Researcher: The target is a transposase IS200-like domain-containing protein from Ignavibacteria, possibly a single domain of it: MGLPNRKRNRLEGYDYSSGGYYFVTVCIKERSDFLGKIKNEKMFLNGFGKIVSAAWLDLPNHYFNCELDYYVIMPDHIHGIIIIDNTLKKKDNKSANHSLSEIIRGFKTFSSKRINKKLKIDKKFKWQKSFYDRIIRSENELYFIRNYIQLNPLKWDLEKNHPENLYM

The starting binder is a nanobody, numbered sequentially rather than by an antibody scheme: QVQLVESGGGMVQPGGSLRLSCAASGFTFGDVNMSWVRRAPGKGPEWVSYIKWDGSGTIYADSVKGRFTISRDNAKNTLYLQMNSLKPEDTALYYCARESFRGGPLDFYWGQGTQVTVSS

Predicted starting complex, target first:
Amino acid sequence: MGLPNRKRNRLEGYDYSSGGYYFVTVCIKERSDFLGKIKNEKMFLNGFGKIVSAAWLDLPNHYFNCELDYYVIMPDHIHGIIIIDNTLKKKDNKSANHSLSEIIRGFKTFSSKRINKKLKIDKKFKWQKSFYDRIIRSENELYFIRNYIQLNPLKWDLEKNHPENLYM
Amino acid sequence: QVQLVESGGGMVQPGGSLRLSCAASGFTFGDVNMSWVRRAPGKGPEWVSYIKWDGSGTIYADSVKGRFTISRDNAKNTLYLQMNSLKPEDTALYYCARESFRGGPLDFYWGQGTQVTVSS
Repeated sequence: MGLPNRKRNRLEGYDYSSGGYYFVTVCIKERSDFLGKIKNEKMFLNGFGKIVSAAWLDLPNHYFNCELDYYVIMPDHIHGIIIIDNTLKKKDNKSANHSLSEIIRGFKTFSSKRINKKLKIDKKFKWQKSFYDRIIRSENELYFIRNYIQLNPLKWDLEKNHPENLYM
Repeated sequence: QVQLVESGGGMVQPGGSLRLSCAASGFTFGDVNMSWVRRAPGKGPEWVSYIKWDGSGTIYADSVKGRFTISRDNAKNTLYLQMNSLKPEDTALYYCARESFRGGPLDFYWGQGTQVTVSS
């Protein structure tokens, strides 16, 4: 978890035509619990989960127009808020503005390659091909989504261990 | 046409009780998890309580634990919030909200809300 506040006051005046705040969900293929476990309503990252966390936090170093808000890593998925701010100065004059899809593709590629390199058996970690995204259009919606992210570990056992939740 | 219609709000003295209802239509109510959210004057939304689609699990914000009870009646497509031992800081516009499944897209629909006012 992180509590970045760098863009909070800009949301009301933010020009959404040039970028925005995006809620994203990236799920592991076949919903395998690769990244750790929930114990006592708290998430405990394993070594693969730590690779995912590092890859997520490193996104602004690879994508000059990317900033991060809240995120949570769950055993089989990650939720996060990505801020695309196309008014930030490029570190490399040759780079075009990065799309959300490009940023998420980079995250998936980098994290999966590192995880697969560490697997001792011939298991292959894969993210689902698609991801979910939603533009955040108001400060109130941002508060809602931040609370949803923070509550994810609390909801895990309620949602996972019930027979009717097998489709999640 | 997803609709969520809250009712049961009103004015009550500190220590009093109210029961909020949320009538749902336009979707299969028994397939989705539900929450209560409130917005106090001049503040952003605050999550209050959550209930699983089948009623088998509930979660409460620390500020309301032991005082509020969320429940649902899937046969009547209705969500409830029993509020006891009300305090002035519970004064807010209360909304019911539909949530998404784990790992899926965030899908909030909420109604227009019902006002709860706790004052002497």

Where does it sit?

Modeller: Against the target's C-terminal helices and neighbouring strands and loops. All structures and binding effects here are computed, not measured, and may be mistaken.

Researcher: Consider W53->P/D107->S. Binder W53, in CDR2, rests on target H162, while D107, in CDR3, grazes target R134. Does the pair raise, lower or preserve binding?

Modeller: It lowers predicted binding sharply, leaving no reliable pose. Proline may distort CDR2, but the two effects can't be separated. The start remains the running best.

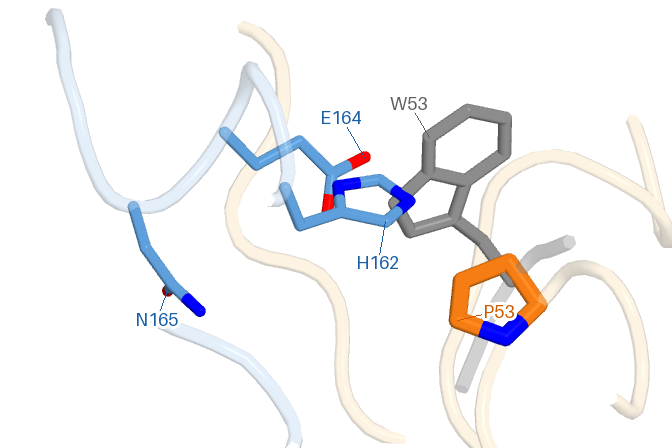
W53->P near target H162, E164 and N165, with the old side chain gray, the new one orange and target residues blue. Dashes in these pictures mark polar contacts in a single prediction; the text counts only contacts that most of the models share.

Researcher: In CDR3, G103 skims a patch including target Y132, and F108 lies against target F144. Would the binder bind better or worse after G103->K/F108->Y?

Modeller: Better, by prediction, and both edits carry forward. The pose shifts, with K103 against target Y132 and Y108 hydrogen-bonding to target R134 while touching E141 and I145. Either edit could be responsible.

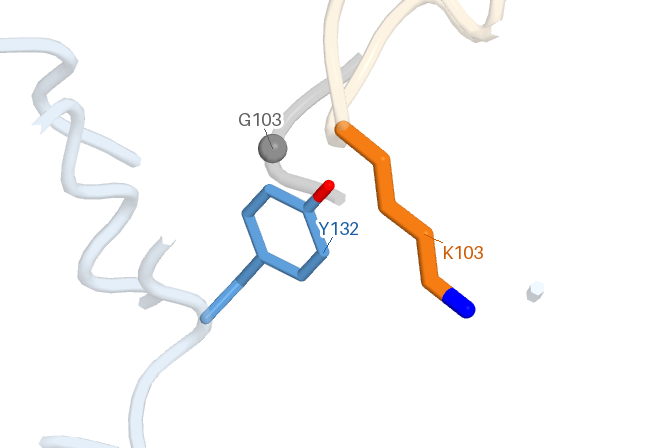
G103->K beside target Y132, with the old binder laid onto the new pose.

Researcher: In CDR2, K52 hydrogen-bonds to the backbone of target L158 and touches E159 and H162. Is K52->S an improvement?

Modeller: Yes, a predicted improvement, and it joins the running best. Serine only brushes L158, but binder W53 gains contact with target P163. A small residue probably lets the loop settle more comfortably.

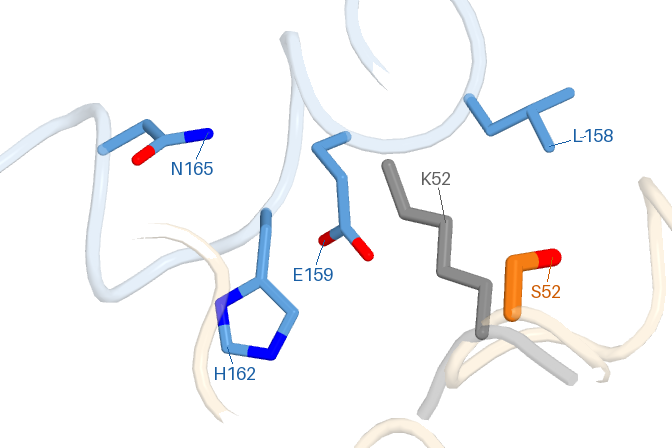
K52->S with target L158, E159, H162 and N165.

Researcher: L106, in CDR3, hardly reaches target R134. What is the expected outcome of L106->V?

Modeller: Probably unchanged binding, so leucine stays. Valine makes the same marginal contact, suggesting that little depends on this side chain.

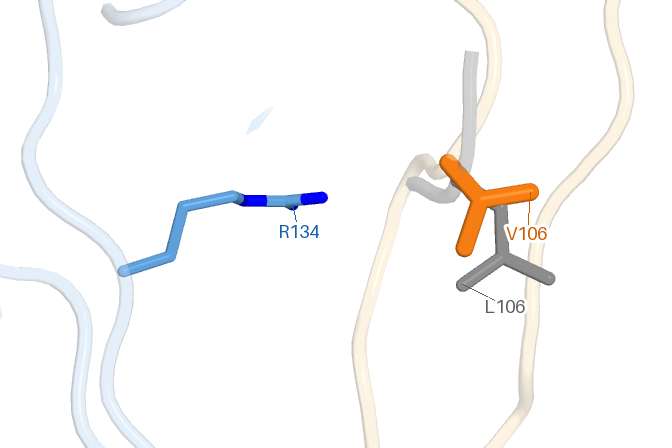
L106->V beside target R134.

Researcher: Consider E99->M in CDR3. The glutamate lies against target Y148 and forms a salt bridge with K155. Does binding rise, fall or hold?

Modeller: It is predicted to fall, so E99 stays. Methionine keeps the Y148 contact but cannot pair with the lysine, which points to the charge as the useful feature.

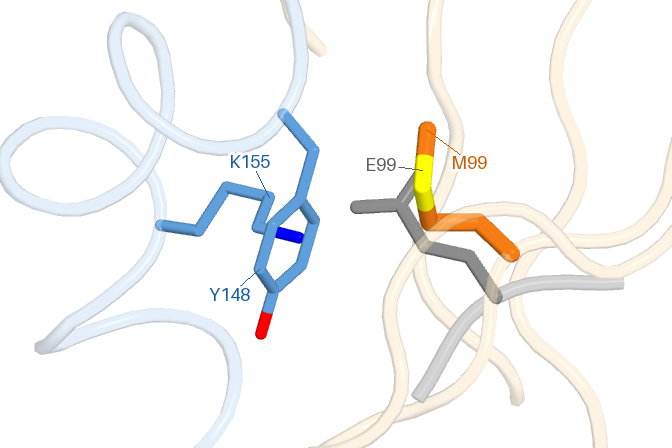
E99->M with target Y148 and K155.

Researcher: Binder W53 now covers target H162 and P163. Would binding be better or worse after W53->S?

Modeller: Neither, it is expected to be similar, and W53 stays. The pose shifts, serine just grazes H162, and binder D31 loses its backbone hydrogen bond to that histidine. The large ring seems dispensable.

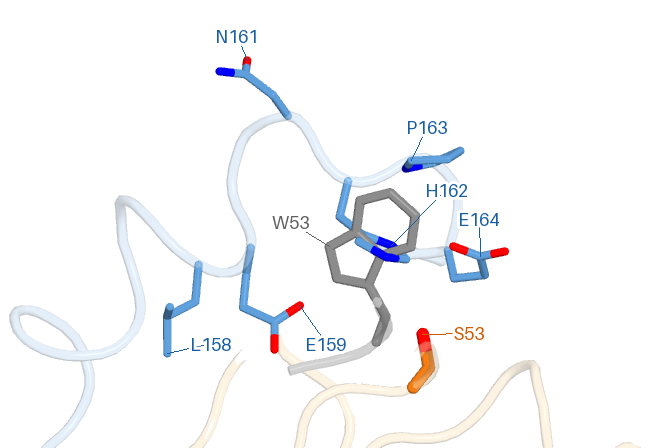
W53->S near target L158, E159, H162 and P163.

Researcher: P105, in CDR3, nestles among target F144, I145 and Y148. Does P105->R improve binding?

Modeller: No, a predicted regression, so proline remains. Arginine finds no stable partner, the pose moves, and binder S100 and F101 lose backbone hydrogen bonds to target Y148. Proline likely both suits this hydrophobic patch and shapes the loop.

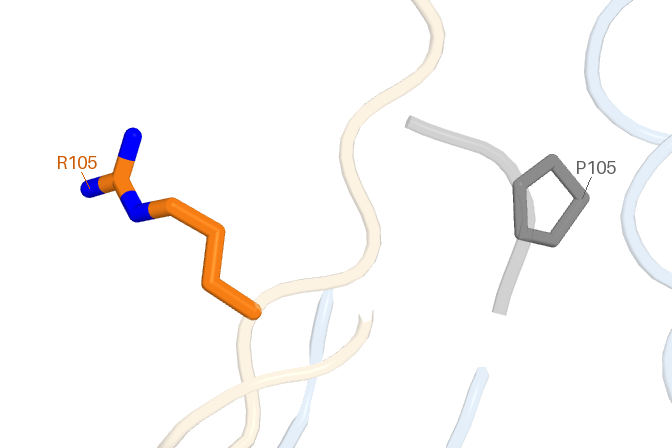
P105->R, with the old binder laid onto the new pose and no target residue close enough to draw.

Researcher: Back at binder E99, with its contacts to target Y148 and K155, what should we expect from E99->R?

Modeller: Greatly diminished predicted binding, and the edit is dropped. No dependable pose emerges. Presumably reversing the charge turns attraction to K155 into repulsion, which would explain why it costs more than neutral methionine.

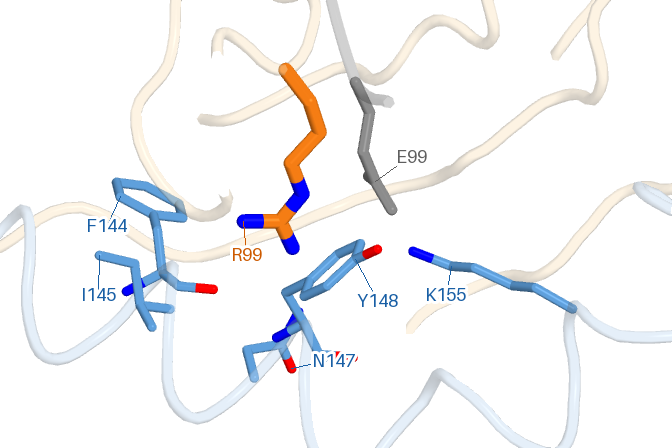
E99->R laid onto the earlier pose, near target F144, Y148 and K155.

Researcher: Consider T58->V, at a CDR2 position in glancing contact with target L158. Does it raise, lower or preserve binding?

Modeller: It preserves modelled binding, and the running best stands. Valine is similar in size and just as peripheral, so the lost hydroxyl apparently matters little.

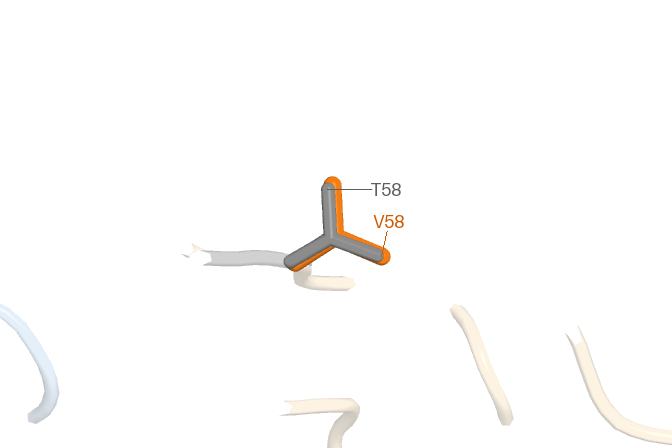
T58->V, with no target residue close enough to draw.

Researcher: Y50, in CDR2, lies on target K155 and L158 and hydrogen-bonds to E159. Binder E99 pairs with that same lysine. Better or worse after Y50->K/E99->W?

Modeller: Far worse, by prediction, and neither is kept. There is no trustworthy pose to inspect. Tryptophan cannot make the salt bridge, and lysine might repel target K155, but this round isolates neither effect.

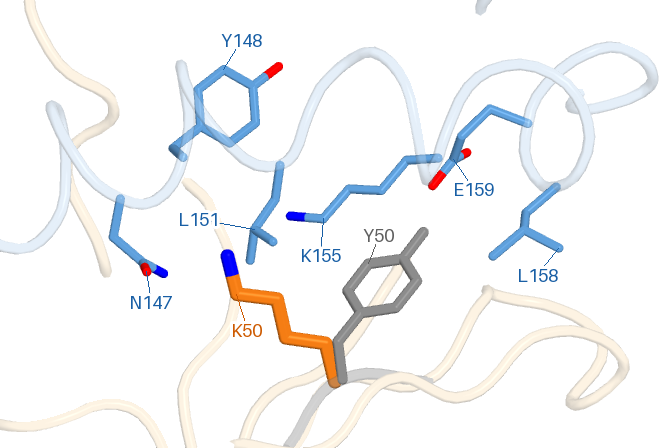
Y50->K laid onto the earlier pose, near target L151, K155, L158 and E159.

Researcher: Binder Y108 leans on target R134, E141 and I145. Does Y108->V represent an improvement?

Modeller: No, computed binding is neither better nor worse, so tyrosine stays. Valine retains only E141, while binder R102 gains contact with target N165. The aromatic ring appears not to be essential.

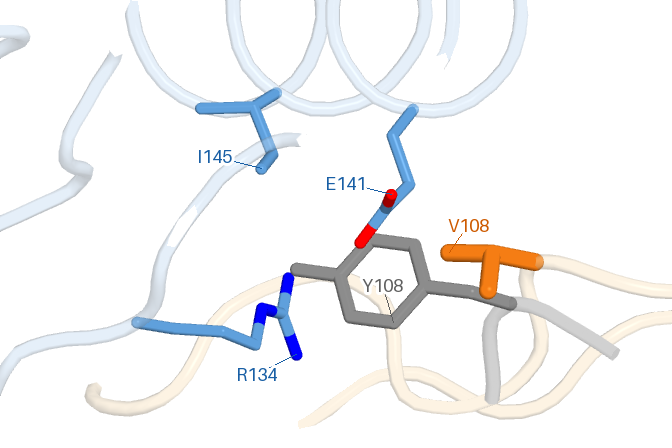
Y108->V with target R134, E141 and I145.

Researcher: I59, in CDR2, sits against target K155 and L158. What is the expected outcome of I59->R?

Modeller: Probably diminished binding, so I59 remains. Arginine gains a salt bridge to target E41 and a hydrogen bond to the L154 backbone. However, binder framework residue W47 loses its backbone hydrogen bond to target Y143 and its contact with N147. The new polar bonds may not repay that disturbance.

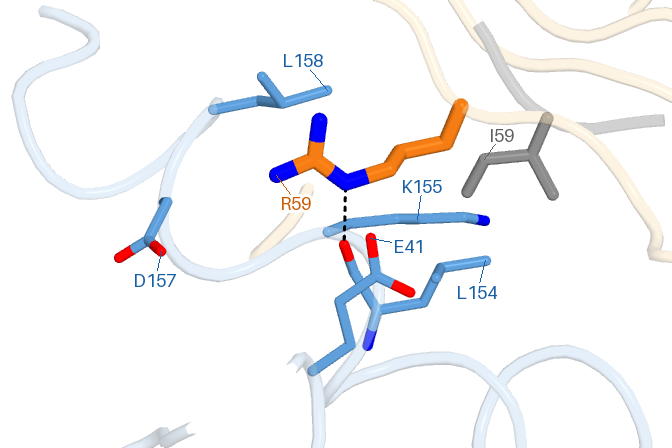
I59->R with target E41, L154, K155 and L158.

Researcher: Consider S52->E, where the binder's serine lightly touches target L158. Does binding rise, fall or hold?

Modeller: It falls steeply in the prediction, and serine stays. Glutamate contacts L158 and hydrogen-bonds to the backbone of target E159, but brings its charge close to that acidic side chain. Since lysine also trails serine, length seems unwelcome here, and negative charge probably adds to the cost.

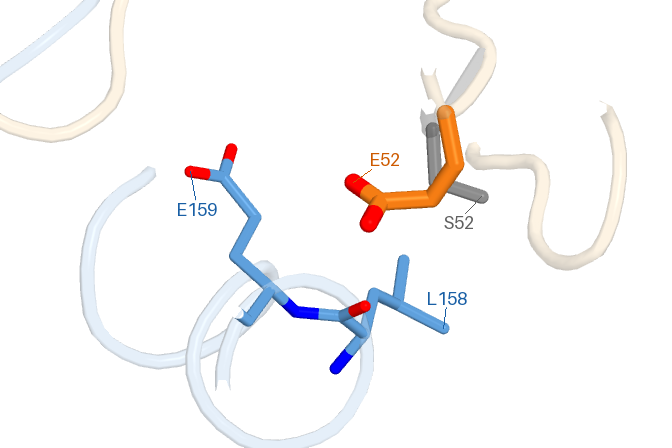
S52->E beside target L158 and E159.

Researcher: R102, in CDR3, forms a salt bridge with target D76, hydrogen-bonds to H77 and N165, and touches M168, with positive R31 nearby. Its backbone bonds to target T25. Would binding be better or worse after R102->L?

Modeller: Better, as modelled, making this the running best. Leucine keeps the backbone bond and fits against target C27, R31, H77 and M168. Nonpolar packing and relief from repulsion by R31 plausibly outweigh the lost polar bonds.

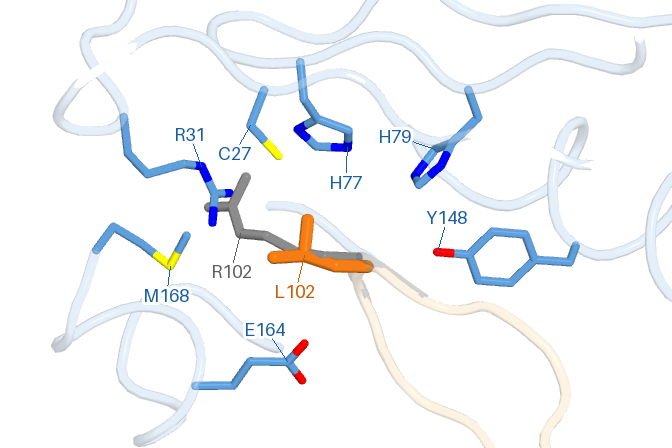
R102->L among target C27, R31, H77 and M168.

Researcher: Binder K103 rests on target Y132. Is K103->Y an improvement?

Modeller: No, predicted binding is about level, so lysine stays. Tyrosine also lies on Y132 and adds a backbone hydrogen bond to target R134. Either side chain seems able to supply the packing, without any need for charge.

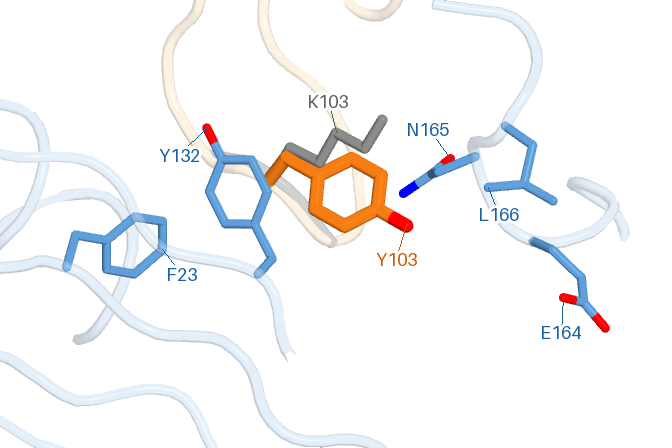
K103->Y near target F23, Y132 and N165.

Researcher: In CDR3, G104 skims target F23, R134 and Y148. Binder Y108 hydrogen-bonds to target R134 and touches E141 and F144. What is expected from G104->N/Y108->M?

Modeller: Weaker predicted binding, so both are dropped. In a shifted pose, asparagine hydrogen-bonds to target E164 and touches M168, while methionine keeps only F144. Binder E99 also loses contact with target Y148. Valine's tolerance at 108 casts suspicion on losing the flexible glycine, though neither edit appears alone.

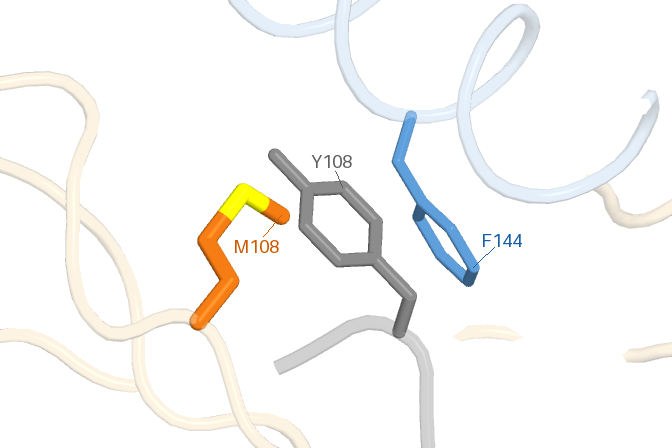
Y108->M beside target F144, with the old binder laid onto the new pose.

Researcher: Consider W53->R, replacing the binder's ring on target H162 and P163. Does it raise, lower or preserve binding?

Modeller: It is predicted to preserve it, and W53 stays. Arginine instead forms a salt bridge with target E159 and touches E164. With serine also tolerated, this position looks permissive.

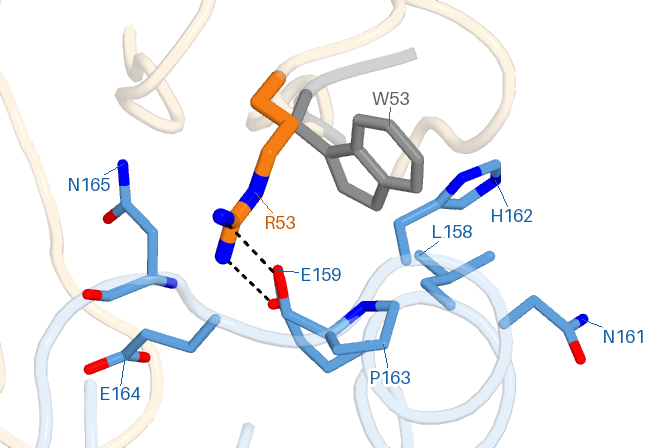
W53->R near target E159, H162, P163 and E164.

Researcher: Which design is best overall?

Modeller: The one carrying K52->S/R102->L/G103->K/F108->Y. It is predicted to bind far better than the start, with moderate confidence in its interface: QVQLVESGGGMVQPGGSLRLSCAASGFTFGDVNMSWVRRAPGKGPEWVSYISWDGSGTIYADSVKGRFTISRDNAKNTLYLQMNSLKPEDTALYYCARESFLKGPLDYYWGQGTQVTVSS

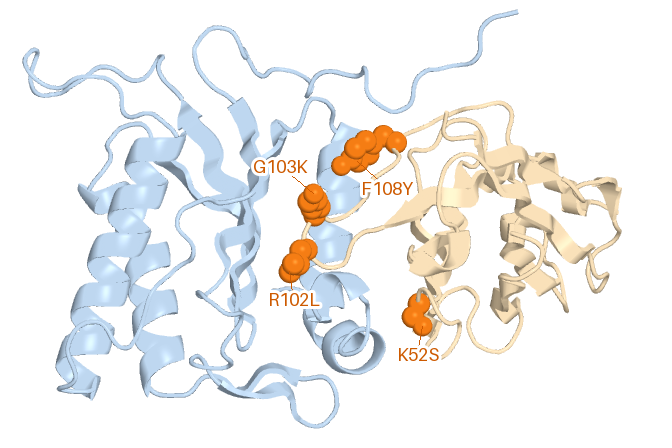
The final complex, with the target pale blue, the binder pale orange and side chains that differ from the start as orange spheres.

Researcher: What does this target want from a binder?

Modeller: The predictions favor an acid at binder 99 facing target K155, a small residue at 52, and leucine over arginine at 102 beside target R31. They also favor proline at 105 on target F144, I145 and Y148, and hydrophobic isoleucine at 59 against target L158.

Binder framework residues V37, P45 and W47 cover the target's helical face from N140 to L151, and binder Y50 bonds to target E159, though none is edited alone. The K103/Y108 pair helps, yet each position accepts a substitute, as do binder 53, 58 and 106.

The predictions argue against neutralizing or reversing the charge at 99, placing glutamate at 52, or putting arginine at 59 or 105. Less certainly, they discourage proline at 53 and replacing glycine at 104. A new salt bridge or hydrogen bond is not enough by itself, so weigh it against nearby charges and the packing it displaces.